# Substitutions in a nanobody against a cold shock domain

An arginine sits on the first strand of the target, a cold shock domain-containing protein from Vibrionaceae, between an aspartate-bearing loop and a tyrosine on another strand. The binder is a 122-residue nanobody, numbered sequentially rather than by an antibody scheme. All structures and binding changes here come from a model's assessment of predicted interfaces, not from measurement.

Target sequence: MANHRGYITVYEPLKGIGFIRRDRGKDVFLHYSNLDCPEESIIPGAYVTFELKDTPKGPRAEKIQVIGSID

Starting nanobody: QVQLQESGGGLVQAGGSLRLSCAVSGSITNFSYMDWYRQAPGKQRELVASLTSSGVKAYADSVKGRFTITRDNAKNTVYLQMNSLKPEDTAVYYCHAERSRGGVYSEDDQYWGQGTQVTVSS

Predicted complex (target, then binder):
Amino acid sequence: MANHRGYITVYEPLKGIGFIRRDRGKDVFLHYSNLDCPEESIIPGAYVTFELKDTPKGPRAEKIQVIGSID
Amino acid sequence: QVQLQESGGGLVQAGGSLRLSCAVSGSITNFSYMDWYRQAPGKQRELVASLTSSGVKAYADSVKGRFTITRDNAKNTVYLQMNSLKPEDTAVYYCHAERSRGGVYSEDDQYWGQGTQVTVSS
Repeated sequence: MANHRGYITVYEPLKGIGFIRRDRGKDVFLHYSNLDCPEESIIPGAYVTFELKDTPKGPRAEKIQVIGSID
Repeated sequence: QVQLQESGGGLVQAGGSLRLSCAVSGSITNFSYMDWYRQAPGKQRELVASLTSSGVKAYADSVKGRFTITRDNAKNTVYLQMNSLKPEDTAVYYCHAERSRGGVYSEDDQYWGQGTQVTVSS
């Protein structure tokens, strides 16, 4: 099970990039190639789980799965 | 030393309601997430509802619109109001809390209750 979670704040379909907001910490970068779910499910407010990878450019999400949505 | 204790489970007919409570033996505001999970026999445990310390609520699609997570900070208690119950909601429901430390995941920051059975008859 992926051990981190947050919700999608923005997703740009033409570029395939977006960000995940966590309760604490920096927003996490999302690239469509790291999705383990349909791309059409990645919409603002989708609630996701992911593996966190720290990179020199900032935190990045891998193995992203949608598990619900924010209210 | 943090302990979570669920209550409010039971047997209910489809279309009925139940309210689950999770009492926390410490301050509820110390946690980044307070959650309800459930597990039906032979299935993986799944998130039902989540409430962040900043007040963001999230729900599994299967329960959204029917279930509501809330908290009472003065009583250190988290609630799950479950309305319009269906037989597929039958499961053991677990309270879960997570203390986040700057985005670092640790098993020592995870706290689980023992679970309360919810059974929805048709």

Each trial is compared with the parent sequence, the best design up to that point. Substitutions always refer to the binder.

## Trial 1: Y33D

Binder Tyr33, in CDR1, lies against target Arg5 and Asp23 and hydrogen-bonds to their backbones. Incorporating Y33D is predicted to reduce affinity. The aspartate forms a salt bridge with Arg5, and binder Tyr37 gains a hydrogen bond to that arginine, but the ring's contacts disappear. An extra negative charge near Asp23 may cost more than the bridge returns. The parent sequence stays.

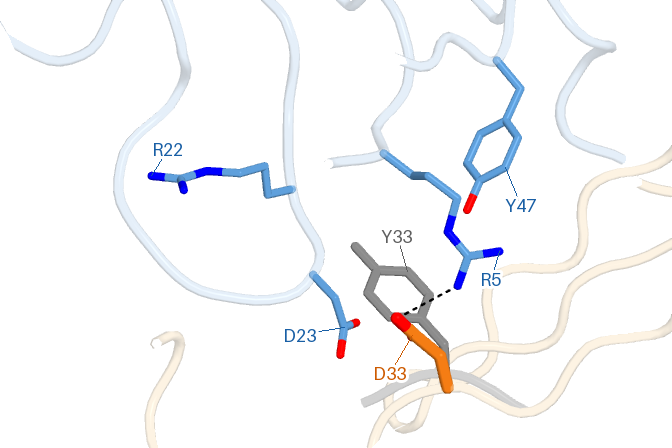
Y33D near target Arg5, Arg22, Asp23 and Tyr47, with the old side chain gray, the new one orange and target residues blue. Only one of the repeated predictions is pictured each time, with dashes for its possible hydrogen bonds; the text follows the consensus of the predictions, so the two can differ.

## Trial 2: A58W

Binder Ala58, in CDR2, nestles against target Tyr47 and Ile70. In the model, A58W leaves the binder holding the target far less tightly, and it is dropped. Tryptophan reaches target Tyr47, Ile67 and Ser69, but binder Leu47 loses its packing and binder Ser50 its hydrogen bond to Tyr47. The large ring probably pries apart a close-fitting patch.

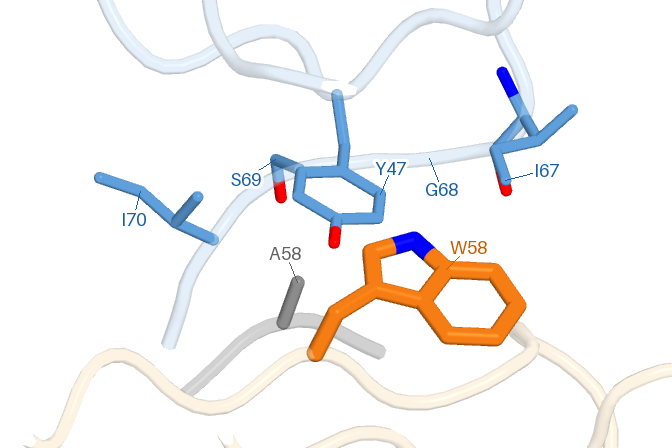
A58W with target Tyr47, Ile67, Gly68, Ser69 and Ile70.

## Trial 3: Y59M

Binder Tyr59, in CDR2, pairs its backbone with that of target Ser69 and rests against Asp71. Swap in Y59M and the predicted result is a weaker binder. The backbone pairing survives, but the Asp71 contact goes, as do the hydrogen bonds from binder Tyr33 to target Arg5 and binder Ser50 to target Tyr47. The rigid ring may help seat CDR2, and it stays.

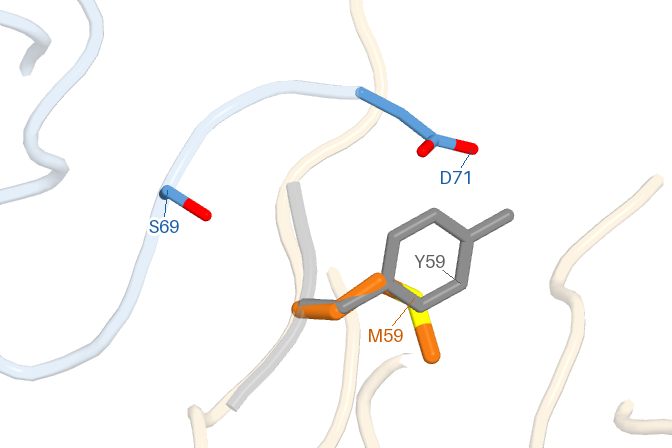
Y59M with target Ser69 and Asp71.

## Trial 4: Y33H + K57R

Binder Tyr33 touches target Arg5 and Asp23, while Lys57 in CDR2 makes a backbone hydrogen bond with target Asp71. Incorporating Y33H + K57R is not expected to alter affinity appreciably. Histidine keeps only the packing on Arg5, and arginine preserves the backbone bond. Tyrosine's hydrogen bonds may be dispensable, though the two substitutions could offset each other. Neither is kept.

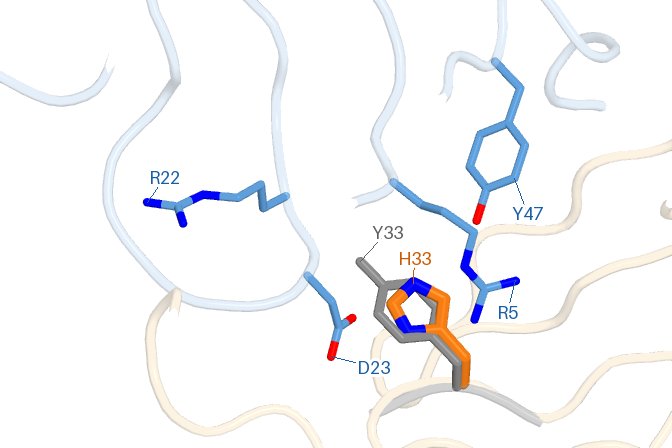
Y33H with target Arg5, Arg22, Asp23 and Tyr47.

## Trial 5: Y33P

Binder Tyr33 still bridges target Arg5 and Asp23. Y33P probably leaves the binder gripping more tightly, according to the prediction, and it joins the parent sequence. Proline lies against Arg5, which gains hydrogen bonds from binder Tyr37 and Ser50 while losing its salt bridge to binder Glu98. A compact, uncharged ring may let the arginine settle while stiffening CDR1. Like histidine, and unlike aspartate, proline preserves packing on Arg5.

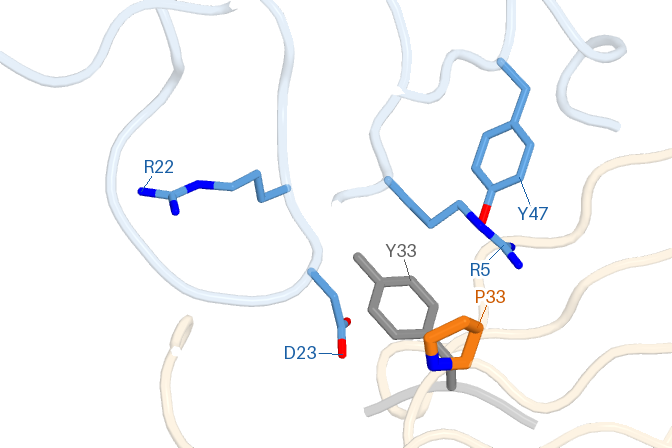
Y33P with target Arg5, Arg22, Asp23 and Tyr47.

## Trial 6: S54K + S100Q

Binder Ser54, in CDR2, hydrogen-bonds to target Asp23 through both backbone and side chain, and Ser100 in CDR3 grazes target Arg24. Swap in S54K + S100Q and the modelled binding matches the parent's. Lysine lies along Asp23 and bonds to its backbone without forming a salt bridge, while glutamine touches and hydrogen-bonds to Arg24. Gains and losses may cancel, and both serines stay.

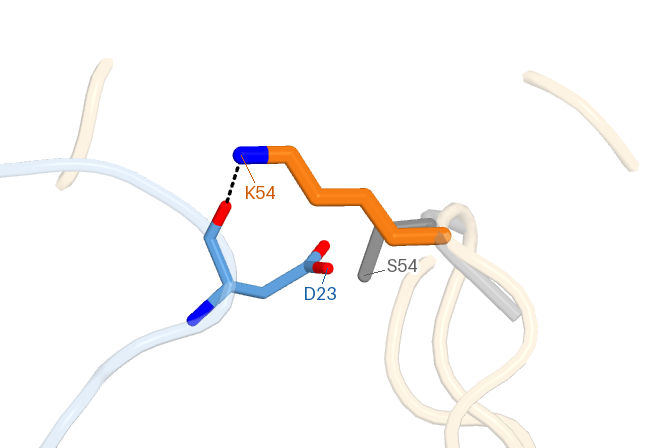
S54K with target Asp23.

## Trial 7: S50R

Binder Ser50, in CDR2, hydrogen-bonds to target Arg5 and Tyr47 and sits against the tyrosine. Incorporating S50R is predicted to reduce affinity sharply, so it is rejected. The model cannot place this variant reliably, leaving its contacts unknown. A long, positive side chain would plausibly crowd this spot and repel Arg5.

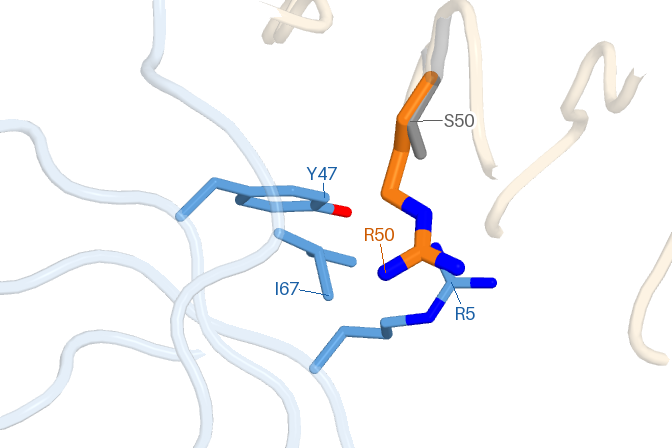
S50R laid onto the earlier design's pose, with target Arg5, Tyr47 and Ile67.

## Trial 8: T52S + Y105K

Binder Thr52, in CDR2, touches and hydrogen-bonds to target Asp23, and Tyr105 in CDR3 leans on target Asn3. In the prediction, T52S + Y105K leaves the binder holding about as tightly. Serine reproduces threonine's contacts, and lysine lies against target Asn3 and His4. The hydroxyl at 52 seems to matter more than the methyl, and the ring at 105 appears replaceable. The parent sequence is unchanged.

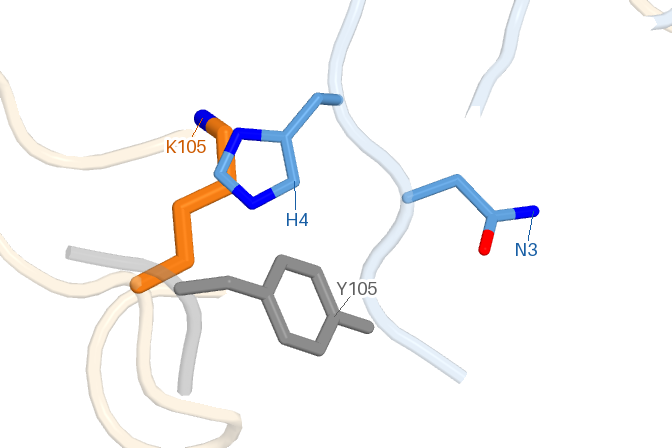
Y105K with target Asn3 and His4.

## Trial 9: S32T + Y105D

Binder Ser32, in CDR1, hydrogen-bonds to target Asp23, while Tyr105 still meets target Asn3. Swap in S32T + Y105D and the design becomes a stronger predicted binder, so both are carried forward. Threonine keeps the hydrogen bond. Aspartate takes up a different location, forming a salt bridge with target Arg22 and touching Leu52. That charge pairing is a plausible cause, but neither substitution is tested alone.

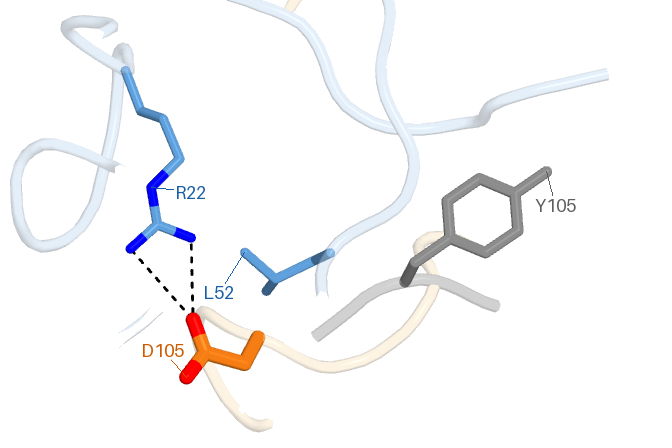
Y105D with target Arg22 and Leu52, the old binder laid onto the new pose.

## Trial 10: D35E + V104L

Binder Asp35, in CDR1, forms a salt bridge with target Arg5, and Val104 in CDR3 contacts target Arg24 and Gly25. Incorporating D35E + V104L lowers the computed affinity, and neither is kept. Glutamate retains the bridge, while leucine moves to target Leu52 and Asp54. Despite added contacts around target Arg24, binder Ser50 loses its hydrogen bond to Arg5 and binder Thr52 its bond to Asp23. Either longer side chain could be disturbing that network.

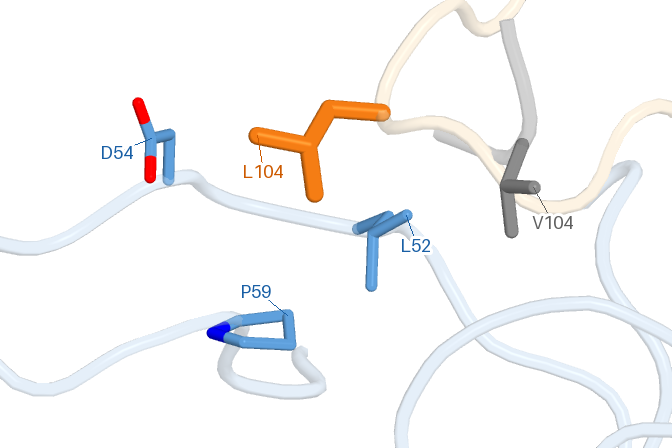
V104L with target Leu52, Asp54 and Pro59, the old binder laid onto the new pose.

## Trial 11: T32K

Binder Thr32 donates a hydrogen bond to target Asp23. The model suggests that T32K leaves the binder attached far less tightly, and it is discarded. Lysine only brushes Asp23 and Arg24, and binder Ser50 loses its bond to target Arg5. The position seems to need a short hydroxyl side chain, and a positive charge may also be unwelcome beside Arg24.

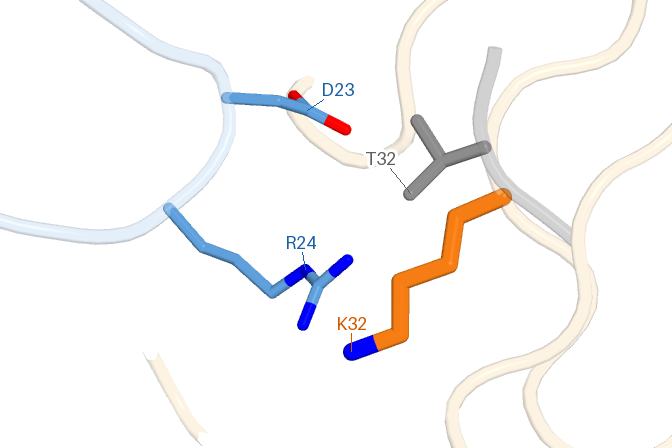
T32K with target Asp23 and Arg24.

## Trial 12: S54R

Binder Ser54 engages target Asp23 with its backbone and hydroxyl. Swap in S54R and the expected result is a weaker binder, so serine stays. Arginine keeps the backbone bond, lies along Asp23 and bonds to its backbone, but makes no salt bridge. Losing the hydroxyl may be the cost, although lysine showed no net penalty when paired with S100Q. The contacts do not settle the difference.

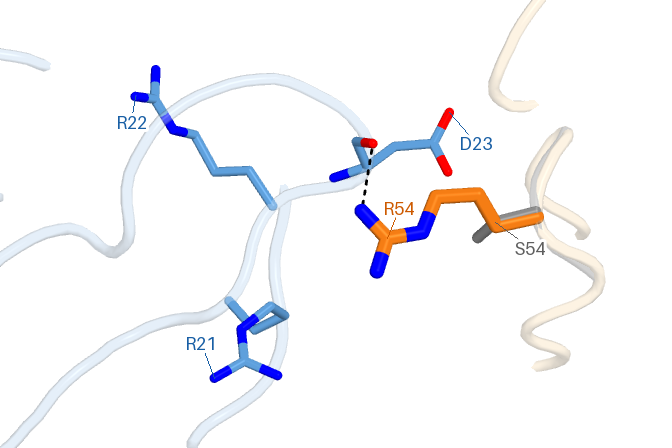
S54R with target Arg21, Arg22 and Asp23.

## Trial 13: V104I

Binder Val104 rests on target Arg24 and Gly25. Incorporating V104I should leave the predicted affinity essentially unchanged. Isoleucine touches only Gly25, suggesting that this loop contact tolerates a slightly larger branched side chain without rewarding it. Valine stays.

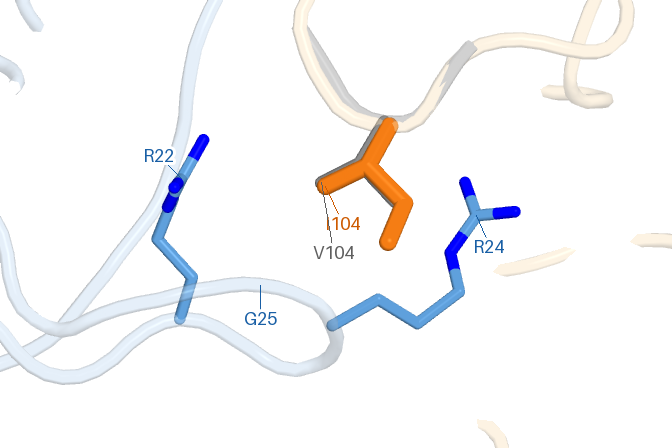
V104I with target Arg22, Arg24 and Gly25.

## Trial 14: S50V

Binder Ser50 links target Arg5 and Tyr47 through hydrogen bonds. By the model's estimate, S50V leaves the binder holding far less tightly, and it is set aside. Valine touches Tyr47 but has no hydroxyl to offer, and binder Thr52 and the Ser54 backbone lose their hold on target Asp23. Together with S50R, this suggests that the position needs to be both small and polar.

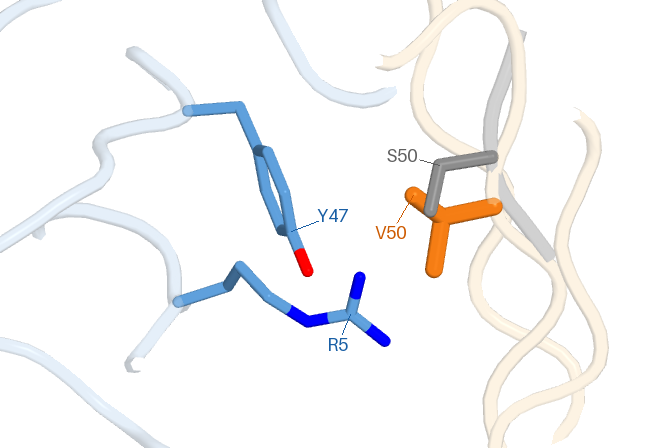
S50V with target Arg5 and Tyr47.

## Trial 15: E98L

Binder Glu98, in CDR3, lost its salt bridge with Y33P and now makes only glancing contact with target Asn3 and Arg5. Swap in E98L and the design ends up a stronger binder in the model, becoming the parent sequence. Leucine settles against Asn3. Binder Thr32 gains packing on target Asp23 and Arg24, and the binder Thr29 backbone bonds to Arg24, while binder Ser53 and Ser54 give up some bonding to Asp23. Replacing a poorly paired charge with a hydrophobic group probably lowers the cost of excluding water.

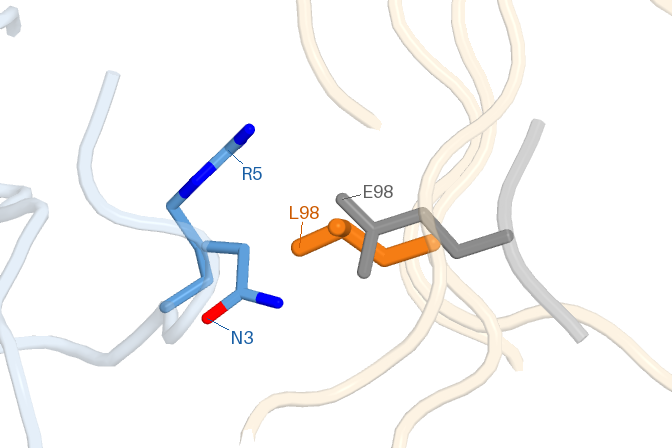
E98L with target Asn3 and Arg5.

## Trial 16: A58G

Binder Ala58 holds its methyl against target Tyr47 and Ile70. Incorporating A58G is predicted to reduce affinity greatly, so alanine stays. Glycine scarcely reaches target Tyr47 and Ser69, and binder Leu47 shifts from Tyr47 toward target Arg5. With tryptophan also far worse, the likely explanation is a niche that a methyl fills well, though glycine may also loosen the strand.

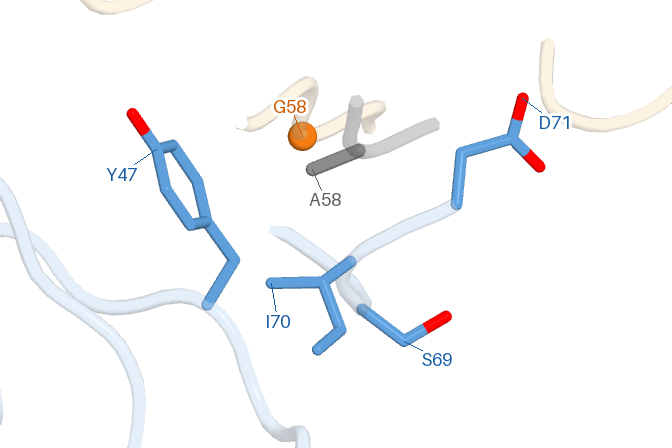
A58G with target Tyr47, Ser69, Ile70 and Asp71.

## The resulting design

The best design carries S32T + Y33P + E98L + Y105D. It is predicted to bind far better than the start, with a confidently modelled interface.

Final nanobody: QVQLQESGGGLVQAGGSLRLSCAVSGSITNFTPMDWYRQAPGKQRELVASLTSSGVKAYADSVKGRFTITRDNAKNTVYLQMNSLKPEDTAVYYCHALRSRGGVDSEDDQYWGQGTQVTVSS

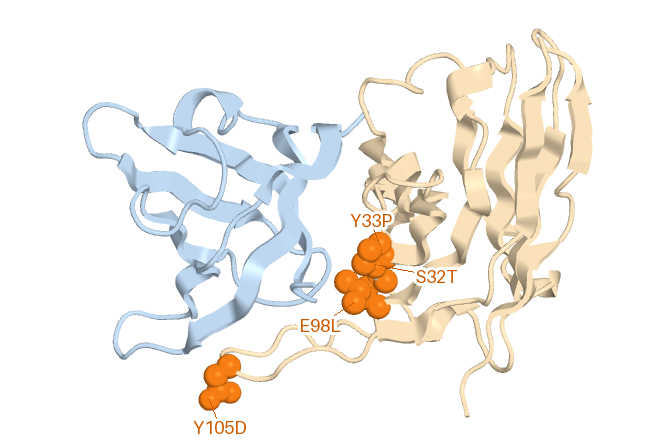
The whole final complex, with the target pale blue, the binder pale orange and side chains that differ from the start as orange spheres.

## What the predictions favor

Around target Arg5, the predictions favor a salt bridge from binder Asp35, hydrogen bonds from Tyr37 and Ser50, and a compact proline at 33. Nearby, leucine at 98 suits target Asn3 better than a poorly paired glutamate. Target Asp23 is best met by short hydroxyl side chains at binder positions 32, 52 and 54.

The patch formed by target Tyr47, Ile67 and Ile70 favors a close fit from binder Leu47, Ser50 and Ala58. Binder residues 57 and 59 pair backbones with the target's C-terminal end, with tyrosine preferred over methionine at 59. Positions 104 and 105 look more permissive, and the Asp105 salt bridge is absent from the final model, so it should not be relied on.

The predictions argue against aspartate at 33, arginine or valine at 50, and either tryptophan or glycine at 58. They also disfavor lysine at 32 and arginine at 54, since an opposite charge placed beside target Asp23 does not guarantee a salt bridge.